Client: How does an antibody grip a surface that mixes charged side chains with exposed backbone? The target is ribose-5-phosphate isomerase from Chlorobiales.

Target: MTMKIAVGSDHAGFEFKKTVVAWLEAHGYEVEDMGPHNEESVDYPDYAHHVGRAVAGGHCDSGVLLCGTGIGVSVAANKIKGVRAALACNPEFATLARQHNNANILCMPARFTNRETIEQCLHNWFEASFEGGRHERRVNKIEPCCKVNS

Starting antibody Fv: VH: EVQLVESGGGLVQPGGSLRLSCAASGFTERGPNMNWVRQAPGKGLEWVSYITYRIGITYYADSVKGRFTISRDNAKNSLYLQMNSLRAEDTAVYYCARMNPYIVDGDYGPALDYWGQGTLVTVSS VL: DIVMTQSPLSLPVTPGEPASISCRSSQSLQIDVGLNDLDWYLQKPGQSPQLLIYLASNRASGVPDRFSGSGSGTDFTLKISRVEAEDVGVYYCMQILQDDTFGQGTRLEIK

Backbone model:
Amino acid sequence: MTMKIAVGSDHAGFEFKKTVVAWLEAHGYEVEDMGPHNEESVDYPDYAHHVGRAVAGGHCDSGVLLCGTGIGVSVAANKIKGVRAALACNPEFATLARQHNNANILCMPARFTNRETIEQCLHNWFEASFEGGRHERRVNKIEPCCKVNS
Amino acid sequence: EVQLVESGGGLVQPGGSLRLSCAASGFTERGPNMNWVRQAPGKGLEWVSYITYRIGITYYADSVKGRFTISRDNAKNSLYLQMNSLRAEDTAVYYCARMNPYIVDGDYGPALDYWGQGTLVTVSS
Amino acid sequence: DIVMTQSPLSLPVTPGEPASISCRSSQSLQIDVGLNDLDWYLQKPGQSPQLLIYLASNRASGVPDRFSGSGSGTDFTLKISRVEAEDVGVYYCMQILQDDTFGQGTRLEIK
């Protein structure tokens, strides 16, 4: 079963989104490029939400989002029920987001980075697996519980 | 063909526990997100809980939070509902249901497209 | 929480005549332009629920074209153009992405 990866950005992330798509395809992943498809100014939450819904609902196995700093797409994606988006500005953060935090969407800056860092973050993200154990108990607290829950 | 089969229902006293199972088969795609929905005798449908496939994010109805735990074993294609501190109000037929990630105009919109036949839980002295 | 309110709660219908069921939500169910998180289910007597309509207006596989859904935002309608005996049961609206709630159900009966 080939993994399907949702990809999106705002206009600031458009060029590096193409790098992400090319990398994913070269490494055997199926890509759903949610846009944008040109550099015209767009609202980053629209694309963060598209990727978020695709991953949370099970259409895609994981997601990659870019904007200028990566912060906006991370904030917006995390509003979608079923998303754990992680902002990774370096490859070690991409590894740990998977290993310790069981994140399902990788968010990266487009303006404070380079191609080599982007590709290494992608490599580390897709090579890492959730470690479970003590991390499992902690990550299960990420989604809010009911008002009367202990 | 997709099949969902619930089991583990029965009679239990208030304050007791039960563990429901849902065996899933016939998926030809990625494993789906899964739900529990219940229906008290003579009443309407009430959503209980859902769990995502890949990383297992869970959500619960307010009426069951802290008492019920949804889980899944993807290797066995099985869904579970651990029900603790049961109350008379929990008496219902419990269904498991598959979330299908429909795509409309390039965006995602899920719905519960396959349902099991249900298993009856009766909480009574 | 989002409250889903159906009307009528009981709907006696003569075979061959149209039927219409309303569902109103306490908050907008719009998730994108033209996309609303509202589904319709039918539970026939003695059976499990079955999906009829997803995303307000899309018929699920195998659902006859006499069933149609419409509406947006907070007001939604399920229509049956010509009711048949096999359509008897309880109809539920539901939304799943924003909050996981069913309406209280509309019992359709042949009179």
């Amino acid at each position: 079963m080939t993994m399907k990866i949702a990809v999106g950005s705002d206009h600031a992330g458009f060029e590096f989104k193409k790098t992400v798509v090319a990398w994913l395809e070269a490494h055997g992943y199926e890509v759903e490029d949610m846009g944008p498809h040109n550099e015209e100014s767009v609202d980053y939450p629209d694309y963060a939400h598209h990727v978020g819904r695709a991953v949370a609902g099970g259409h895609c196995d994981s997601g990659v989002l870019l904007c200028g700093t990566g912060i906006g797409v991370s904030v917006a994606a995390n509003k979608i029920k079923g998303v754990r988006a992680a902002l990774a500005c370096n490859p070690e953060f991409a590894t740990l987001a998977r290993q310790h935090n069981n994140a399902n969407i990788l968010c990266m800056p487009a303006r404070f980075t380079n191609r080599e860092t982007i590709e290494q973050c992608l490599h580390n993200w897709f090579e890492a697996s959730f470690e479970g154990g003590r991390h499992e108990r902690r990550v299960n607290k990420i989604e809010p519980c009911c008002k009367v829950n202990s | 063909e997709v099949q969902l089969v619930e089991s583990g229902g029965g009679l239990v006293q208030p304050g007791g526990s039960l563990r429901l199972s849902c065996a899933a088969s016939g998926f030809t795609e990625r494993g789906p997100n899964m739900n529990w929905v219940r229906q008290a005798p003579g009443k309407g449908l009430e959503w209980v809980s859902y769990i995502t496939y890949r990383i297992g994010i869970t959500y619960y109805a307010d009426s069951v939070k802290g008492r019920f735990t949804i889980s899944r074993d993807n290797a066995k294609n099985s869904l579970y509902l651990q029900m603790n501190s049961l109350r008379a109000e929990d008496t219902a037929v419990y269904y498991c249901a598959r979330m299908n990630p429909y795509i409309v105009d390039g965006d995602y919109g899920p719905a519960l497209d396959y349902w099991g036949q249900g298993t009856l839980v009766t909480v009574s002295s | 929480d989002i409250v889903m309110t159906q009307s009528p709660l009981s709907l006696p219908v003569t075979p061959g005549e149209p039927a219409s069921i309303s569902c109103r939500s306490s908050q907008s169910l719009q998730i994108d332009v033209g996309l609303n998180d509202l589904d319709w289910y039918l539970q026939k007597p003695g059976q499990s629920p079955q999906l009829l309509i997803y995303l307000a207006s899309n018929r699920a596989s195998g659902v006859p074209d006499r069933f149609s859904g419409s509406g947006s935002g907070t007001d939604f309608t399920l229509k049956i153009s010509r009711v048949e005996a096999e359509d008897v049961g309880v109809y539920y609206c539901m939304q799943i992405l924003q909050d996981d709630t069913f309406g209280q159900g509309t019992r359709l009966e042949i009179k």

Consultant: Charged and polar groups give up water on binding, so they need well-placed partners in return. All structures and binding effects here are computed, not measured. Numbering runs sequentially along each chain, and each step is compared with the baseline, the best design so far.

Client: The first step pairs heavy-chain N33T with light-chain D100S. N33, in CDR-H1, hydrogen-bonds to the backbone of target A56, and D100, in CDR-L3, forms a salt bridge with target K81.

Consultant: The pair is predicted to be severely damaging. No reliable binding pose emerges. Serine cannot offset lysine's charge, which may matter, but either substitution could be responsible.

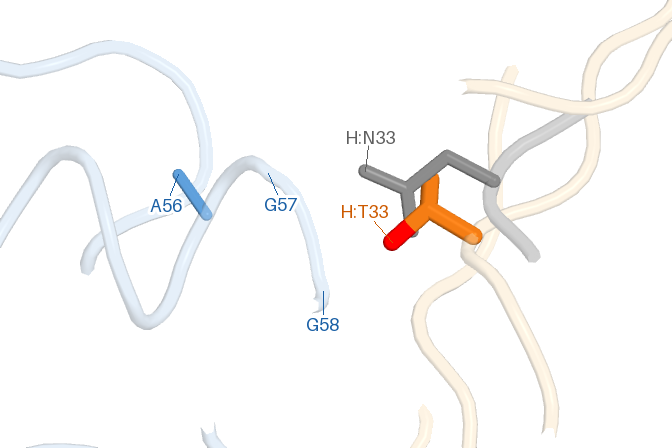
Heavy-chain N33T near target A56, G57 and G58, with the old side chain gray, the new one orange and target residues blue. In every panel, a dashed line is a polar contact in that particular model; the text follows the consensus of the predictions, so the two can differ.

Client: What about heavy-chain R54K and Y59F, in CDR-H2? R54 rests against target D61, while Y59 contacts target K81 and E143 and hydrogen-bonds to the G82 backbone.

Consultant: Heavy damage is predicted, and the pose becomes uncertain. Phenylalanine lacks the hydrogen-bonding hydroxyl, and lysine lacks arginine's broad guanidinium group. Either loss might contribute.

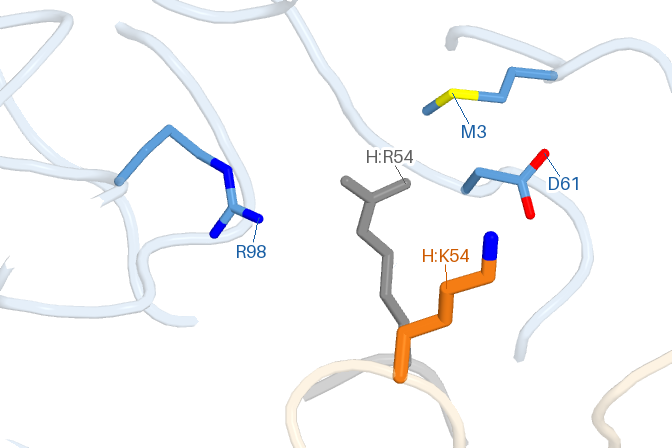
Heavy-chain R54K, laid onto the earlier design's pose, near target M3, D61 and R98.

Client: Next come heavy-chain T28V and I57L. T28 grazes target M1, and I57 lies against target G82, V83, R84 and E143.

Consultant: Together they are predicted to be very damaging, leaving no dependable pose. Leucine's different branching may fit that patch poorly, though its effect isn't isolated.

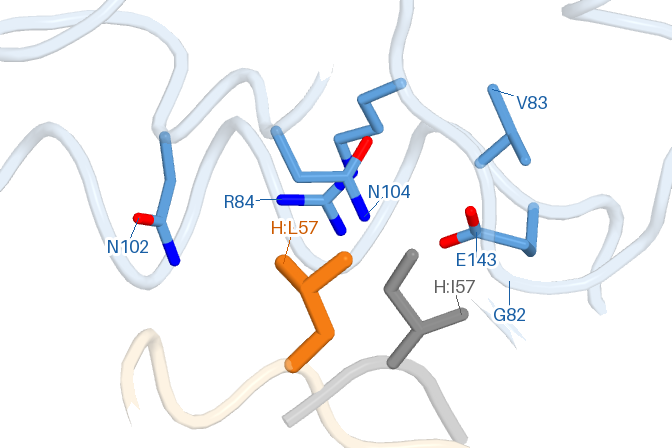
Heavy-chain I57L near target G82, V83, R84, N102, N104 and E143.

Client: And heavy-chain N33Y with I103P? N33 bonds to target A56, and I103, in CDR-H3, touches target H59.

Consultant: This is predicted to be badly damaging, with no convincing placement. Tyrosine might crowd the target's backbone, or proline might distort CDR-H3.

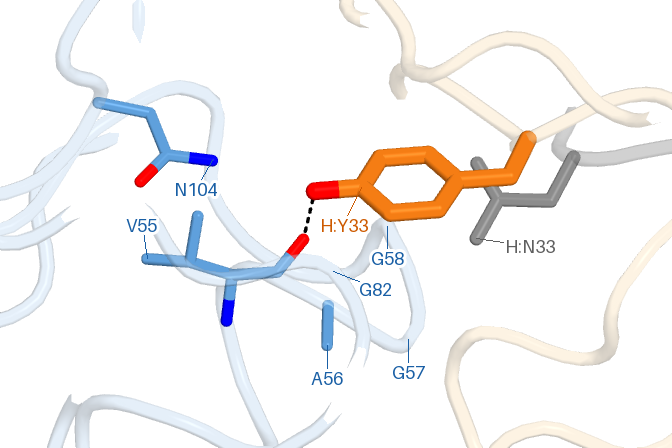
Heavy-chain N33Y near target V55, A56, G57, G58, G82 and N104.

Client: Consider heavy-chain I55V with light-chain D32E. I55 contacts target R84, N102 and N104, with a backbone hydrogen bond to N102. D32, in CDR-L1, only brushes target H50 and R53.

Consultant: The combination is predicted to be advantageous and becomes the baseline. V55 keeps the N102 and N104 interactions but leaves R84. Light-chain E32 hydrogen-bonds to target H50 and forms a salt bridge with R53, while heavy-chain N33 gains a bond to the target's G57 backbone. Glutamate's extra reach may help, but the substitutions share the credit.

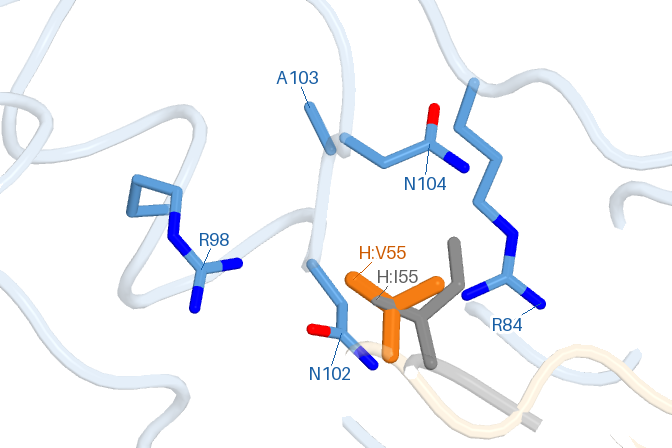
Heavy-chain I55V near target R84, R98, N102, A103 and N104.

Client: How do heavy-chain R30P and P101F fare? R30 forms a salt bridge with target D61 and lies against the like-charged K4. P101, in CDR-H3, contacts target G58 and H59.

Consultant: They are predicted to be strongly damaging, and no trustworthy pose remains. Losing the salt bridge or introducing a bulky ring could each explain it.

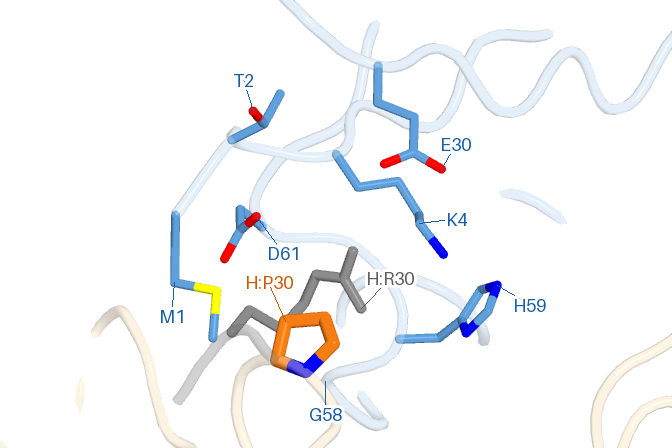
Heavy-chain R30P near target M1, T2, K4, E30, G58, H59 and D61.

Client: Take heavy-chain E29D and light-chain Q98S. E29 skims target M1, and Q98 has no lasting target contact.

Consultant: The pair is predicted to be tolerated, without gain, so the baseline stands. D29 still skims M1, and S98 just reaches target K81. Such marginal contacts probably count for little.

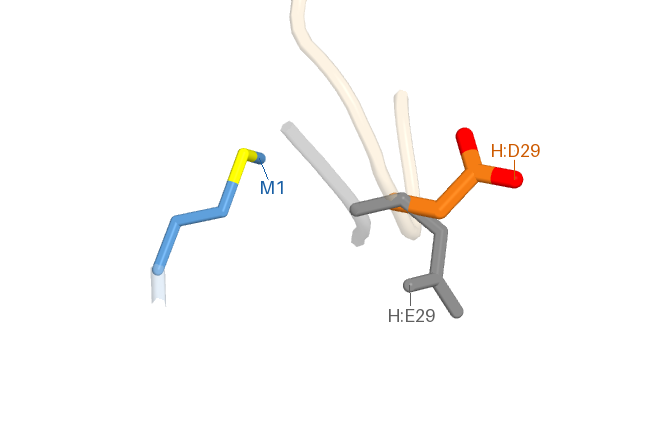
Heavy-chain E29D near target M1.

Client: What does heavy-chain P101N do alone, replacing the proline against target G58 and H59?

Consultant: It is predicted to be neutral and isn't kept. N101 hydrogen-bonds to the target's R53 backbone and contacts G57. Heavy-chain Y108 gains contact with target M34, but both it and heavy-chain N33 lose hydrogen bonds to target G57. Gains and losses seem to cancel.

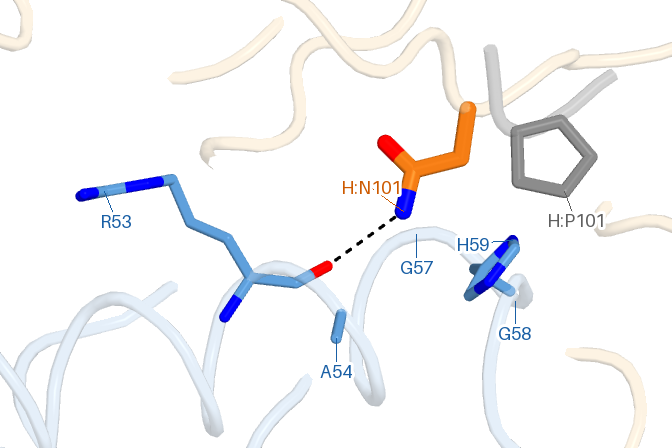
Heavy-chain P101N near target R53, A54, G57, G58 and H59.

Client: Now heavy-chain G109L, at a CDR-H3 glycine with no persistent target contact.

Consultant: This is predicted to be advantageous and joins the baseline. L109 only grazes target R53, but neighbouring Y108 now hydrogen-bonds to target E32 and packs against E32 and M34. Heavy-chain N33, I103 and Y108 lose their interactions with target G57, H59 and R53, respectively. Replacing flexible glycine may settle the loop so that the tyrosine sits better.

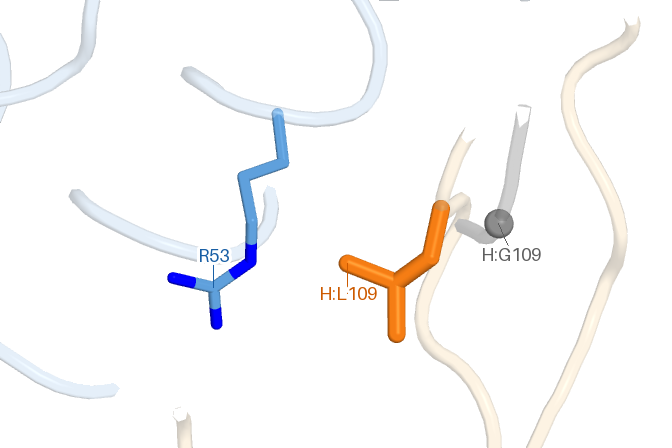
Heavy-chain G109L near target R53.

Client: What of heavy-chain P101V with I103Y? P101 now touches target G57 and H59, while I103 makes no regular contact.

Consultant: An advantageous effect is predicted, and both are carried forward. V101 contacts target G57, Y103 has no steady partner, and heavy-chain G106 gains a backbone hydrogen bond to target H50. The new side chains' contacts don't explain the gain, though a change in loop shape might.

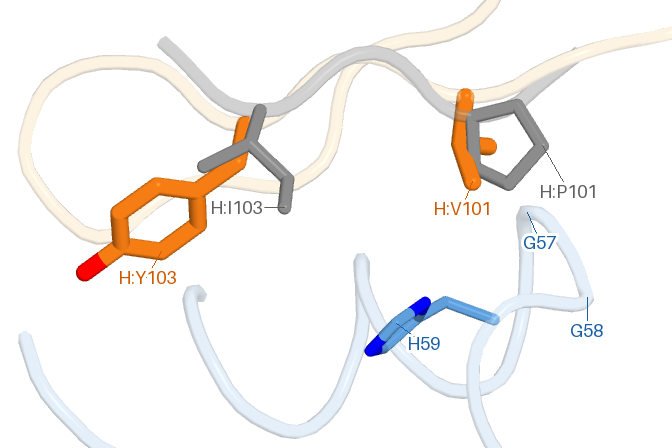
Heavy-chain P101V and I103Y near target G57, G58 and H59.

Client: Then heavy-chain T28L and Y108K. T28 now has no stable contact. Y108 hydrogen-bonds to target E32 and H59 and packs against those two, M34 and A54.

Consultant: These are predicted to be highly damaging. L28 finds no partner. K108 forms a salt bridge with target E32 and still touches A54 and H59, but loses M34 and the H59 hydrogen bond. Heavy-chain G106 also loses its bond to target H50. A new charge pair probably cannot replace the ring's fit, although L28 may contribute.

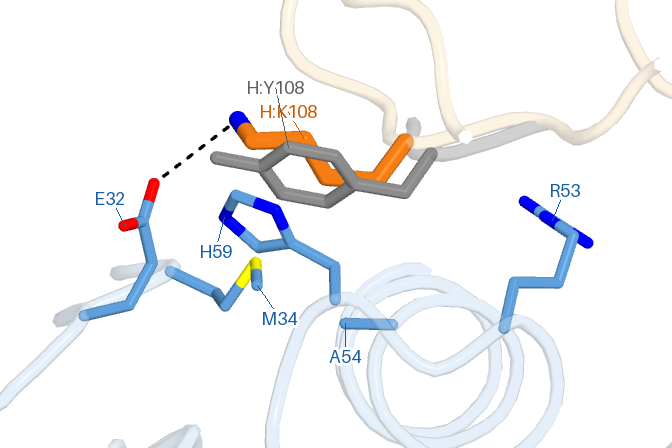
Heavy-chain Y108K near target E32, M34, R53, A54 and H59.

Client: And heavy-chain I57G with Y108R? I57 contacts target G82, R84 and E143, and Y108 sits as just described.

Consultant: The prediction is severely damaging, with no credible pose. Glycine offers no side chain for packing, and arginine may replace the ring poorly, so two separate patches could suffer.

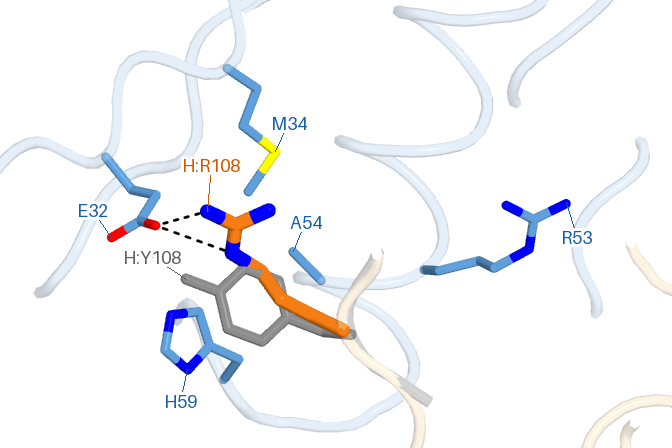
Heavy-chain Y108R near target E32, M34, R53, A54 and H59.

Client: How about heavy-chain N33P alone? The asparagine still hydrogen-bonds to the backbone of target A56.

Consultant: Proline is predicted to be advantageous and enters the baseline. It packs against target G57, while heavy-chain R30 gains contact with target K4 and a salt bridge with E30. The rigid ring may shape CDR-H1 favorably. The asparagine's bond appears dispensable here, so its loss alone is a weak explanation for the N33T and N33Y pairs.

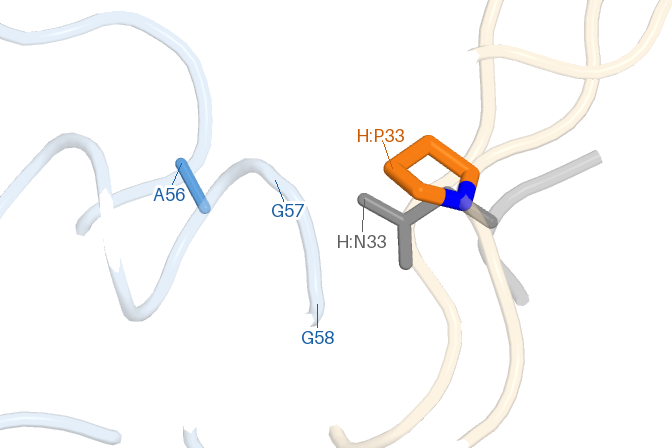
Heavy-chain N33P near target A56, G57 and G58.

Client: What happens with heavy-chain D113L and light-chain Q98W? D113, in CDR-H3, has no consistent target contact, and Q98 now brushes target K81.

Consultant: Both together are predicted to be tolerated, leaving the baseline unchanged. L113 finds no partner. W98 makes a backbone hydrogen bond to target K81, which heavy-chain Y50 also contacts, but heavy-chain R30 loses target M1 and its salt bridge with D61. The exchange looks even.

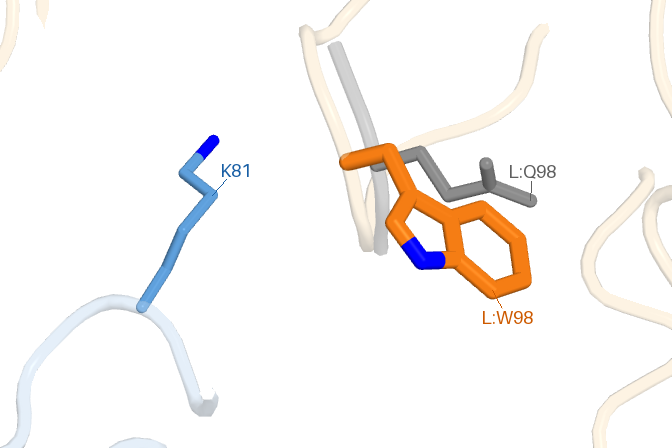
Light-chain Q98W near target K81.

Client: And light-chain Q98E, at that same glutamine beside target K81?

Consultant: It is predicted to be neutral and isn't adopted. E98 merely brushes the lysine, forming no salt bridge, while heavy-chain framework K65 gains a hydrogen bond to the target's C145 backbone. With serine and tryptophan also tolerated, position 98 seems undemanding.

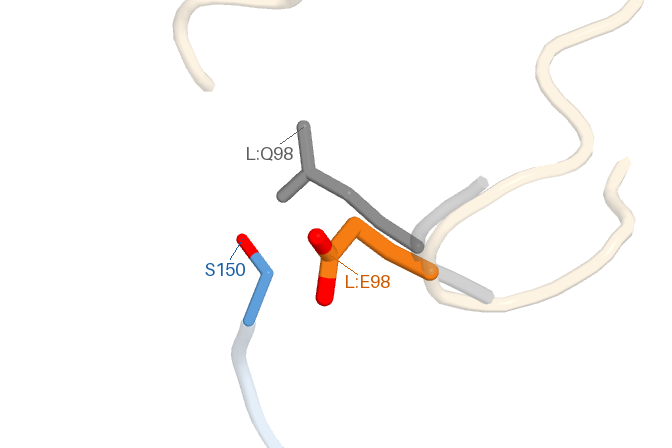
Light-chain Q98E with target S150.

Client: Which design is best overall?

Consultant: The one carrying heavy-chain N33P, I55V, P101V, I103Y and G109L with light-chain D32E. It is predicted to be far better than the start, with a confidently modelled interface.

Final sequence: VH: EVQLVESGGGLVQPGGSLRLSCAASGFTERGPPMNWVRQAPGKGLEWVSYITYRVGITYYADSVKGRFTISRDNAKNSLYLQMNSLRAEDTAVYYCARMNVYYVDGDYLPALDYWGQGTLVTVSS VL: DIVMTQSPLSLPVTPGEPASISCRSSQSLQIEVGLNDLDWYLQKPGQSPQLLIYLASNRASGVPDRFSGSGSGTDFTLKISRVEAEDVGVYYCMQILQDDTFGQGTRLEIK

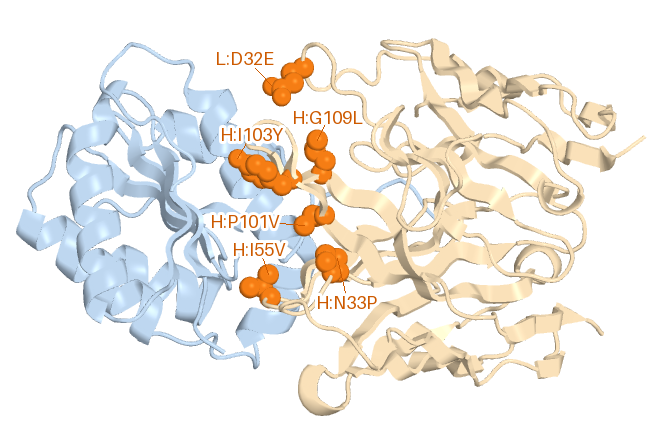
The whole final complex, with the target pale blue, the binder pale orange and side chains differing from the start as orange spheres.

Client: So what does this target want from a binder?

Consultant: The predictions favor complementary charges: heavy-chain R30 against target E30 and D61, heavy-chain R54 against target D61, heavy-chain D107 against target R53, and light-chain D100 against target K81. They favor tyrosines that both pack and hydrogen-bond, with heavy-chain Y59 at target K81, G82 and E143, and heavy-chain Y108 at target E32, M34, A54 and H59.

Compact nonpolar heavy-chain residues suit the rest: P33 and V101 over target G57, V55 beside target N102 and N104, and I57 across target G82 to R84. Loop shape seems to matter too, since leucine at heavy-chain 109 helps with hardly any contact.

The predictions argue against replacing heavy-chain Y108 with a positive residue, adding large rings at heavy-chain 33 or 101, or altering heavy-chain R30, R54, I57 and Y59 or light-chain D100, even conservatively. Each of those warnings comes from paired substitutions, so the individual blame remains uncertain.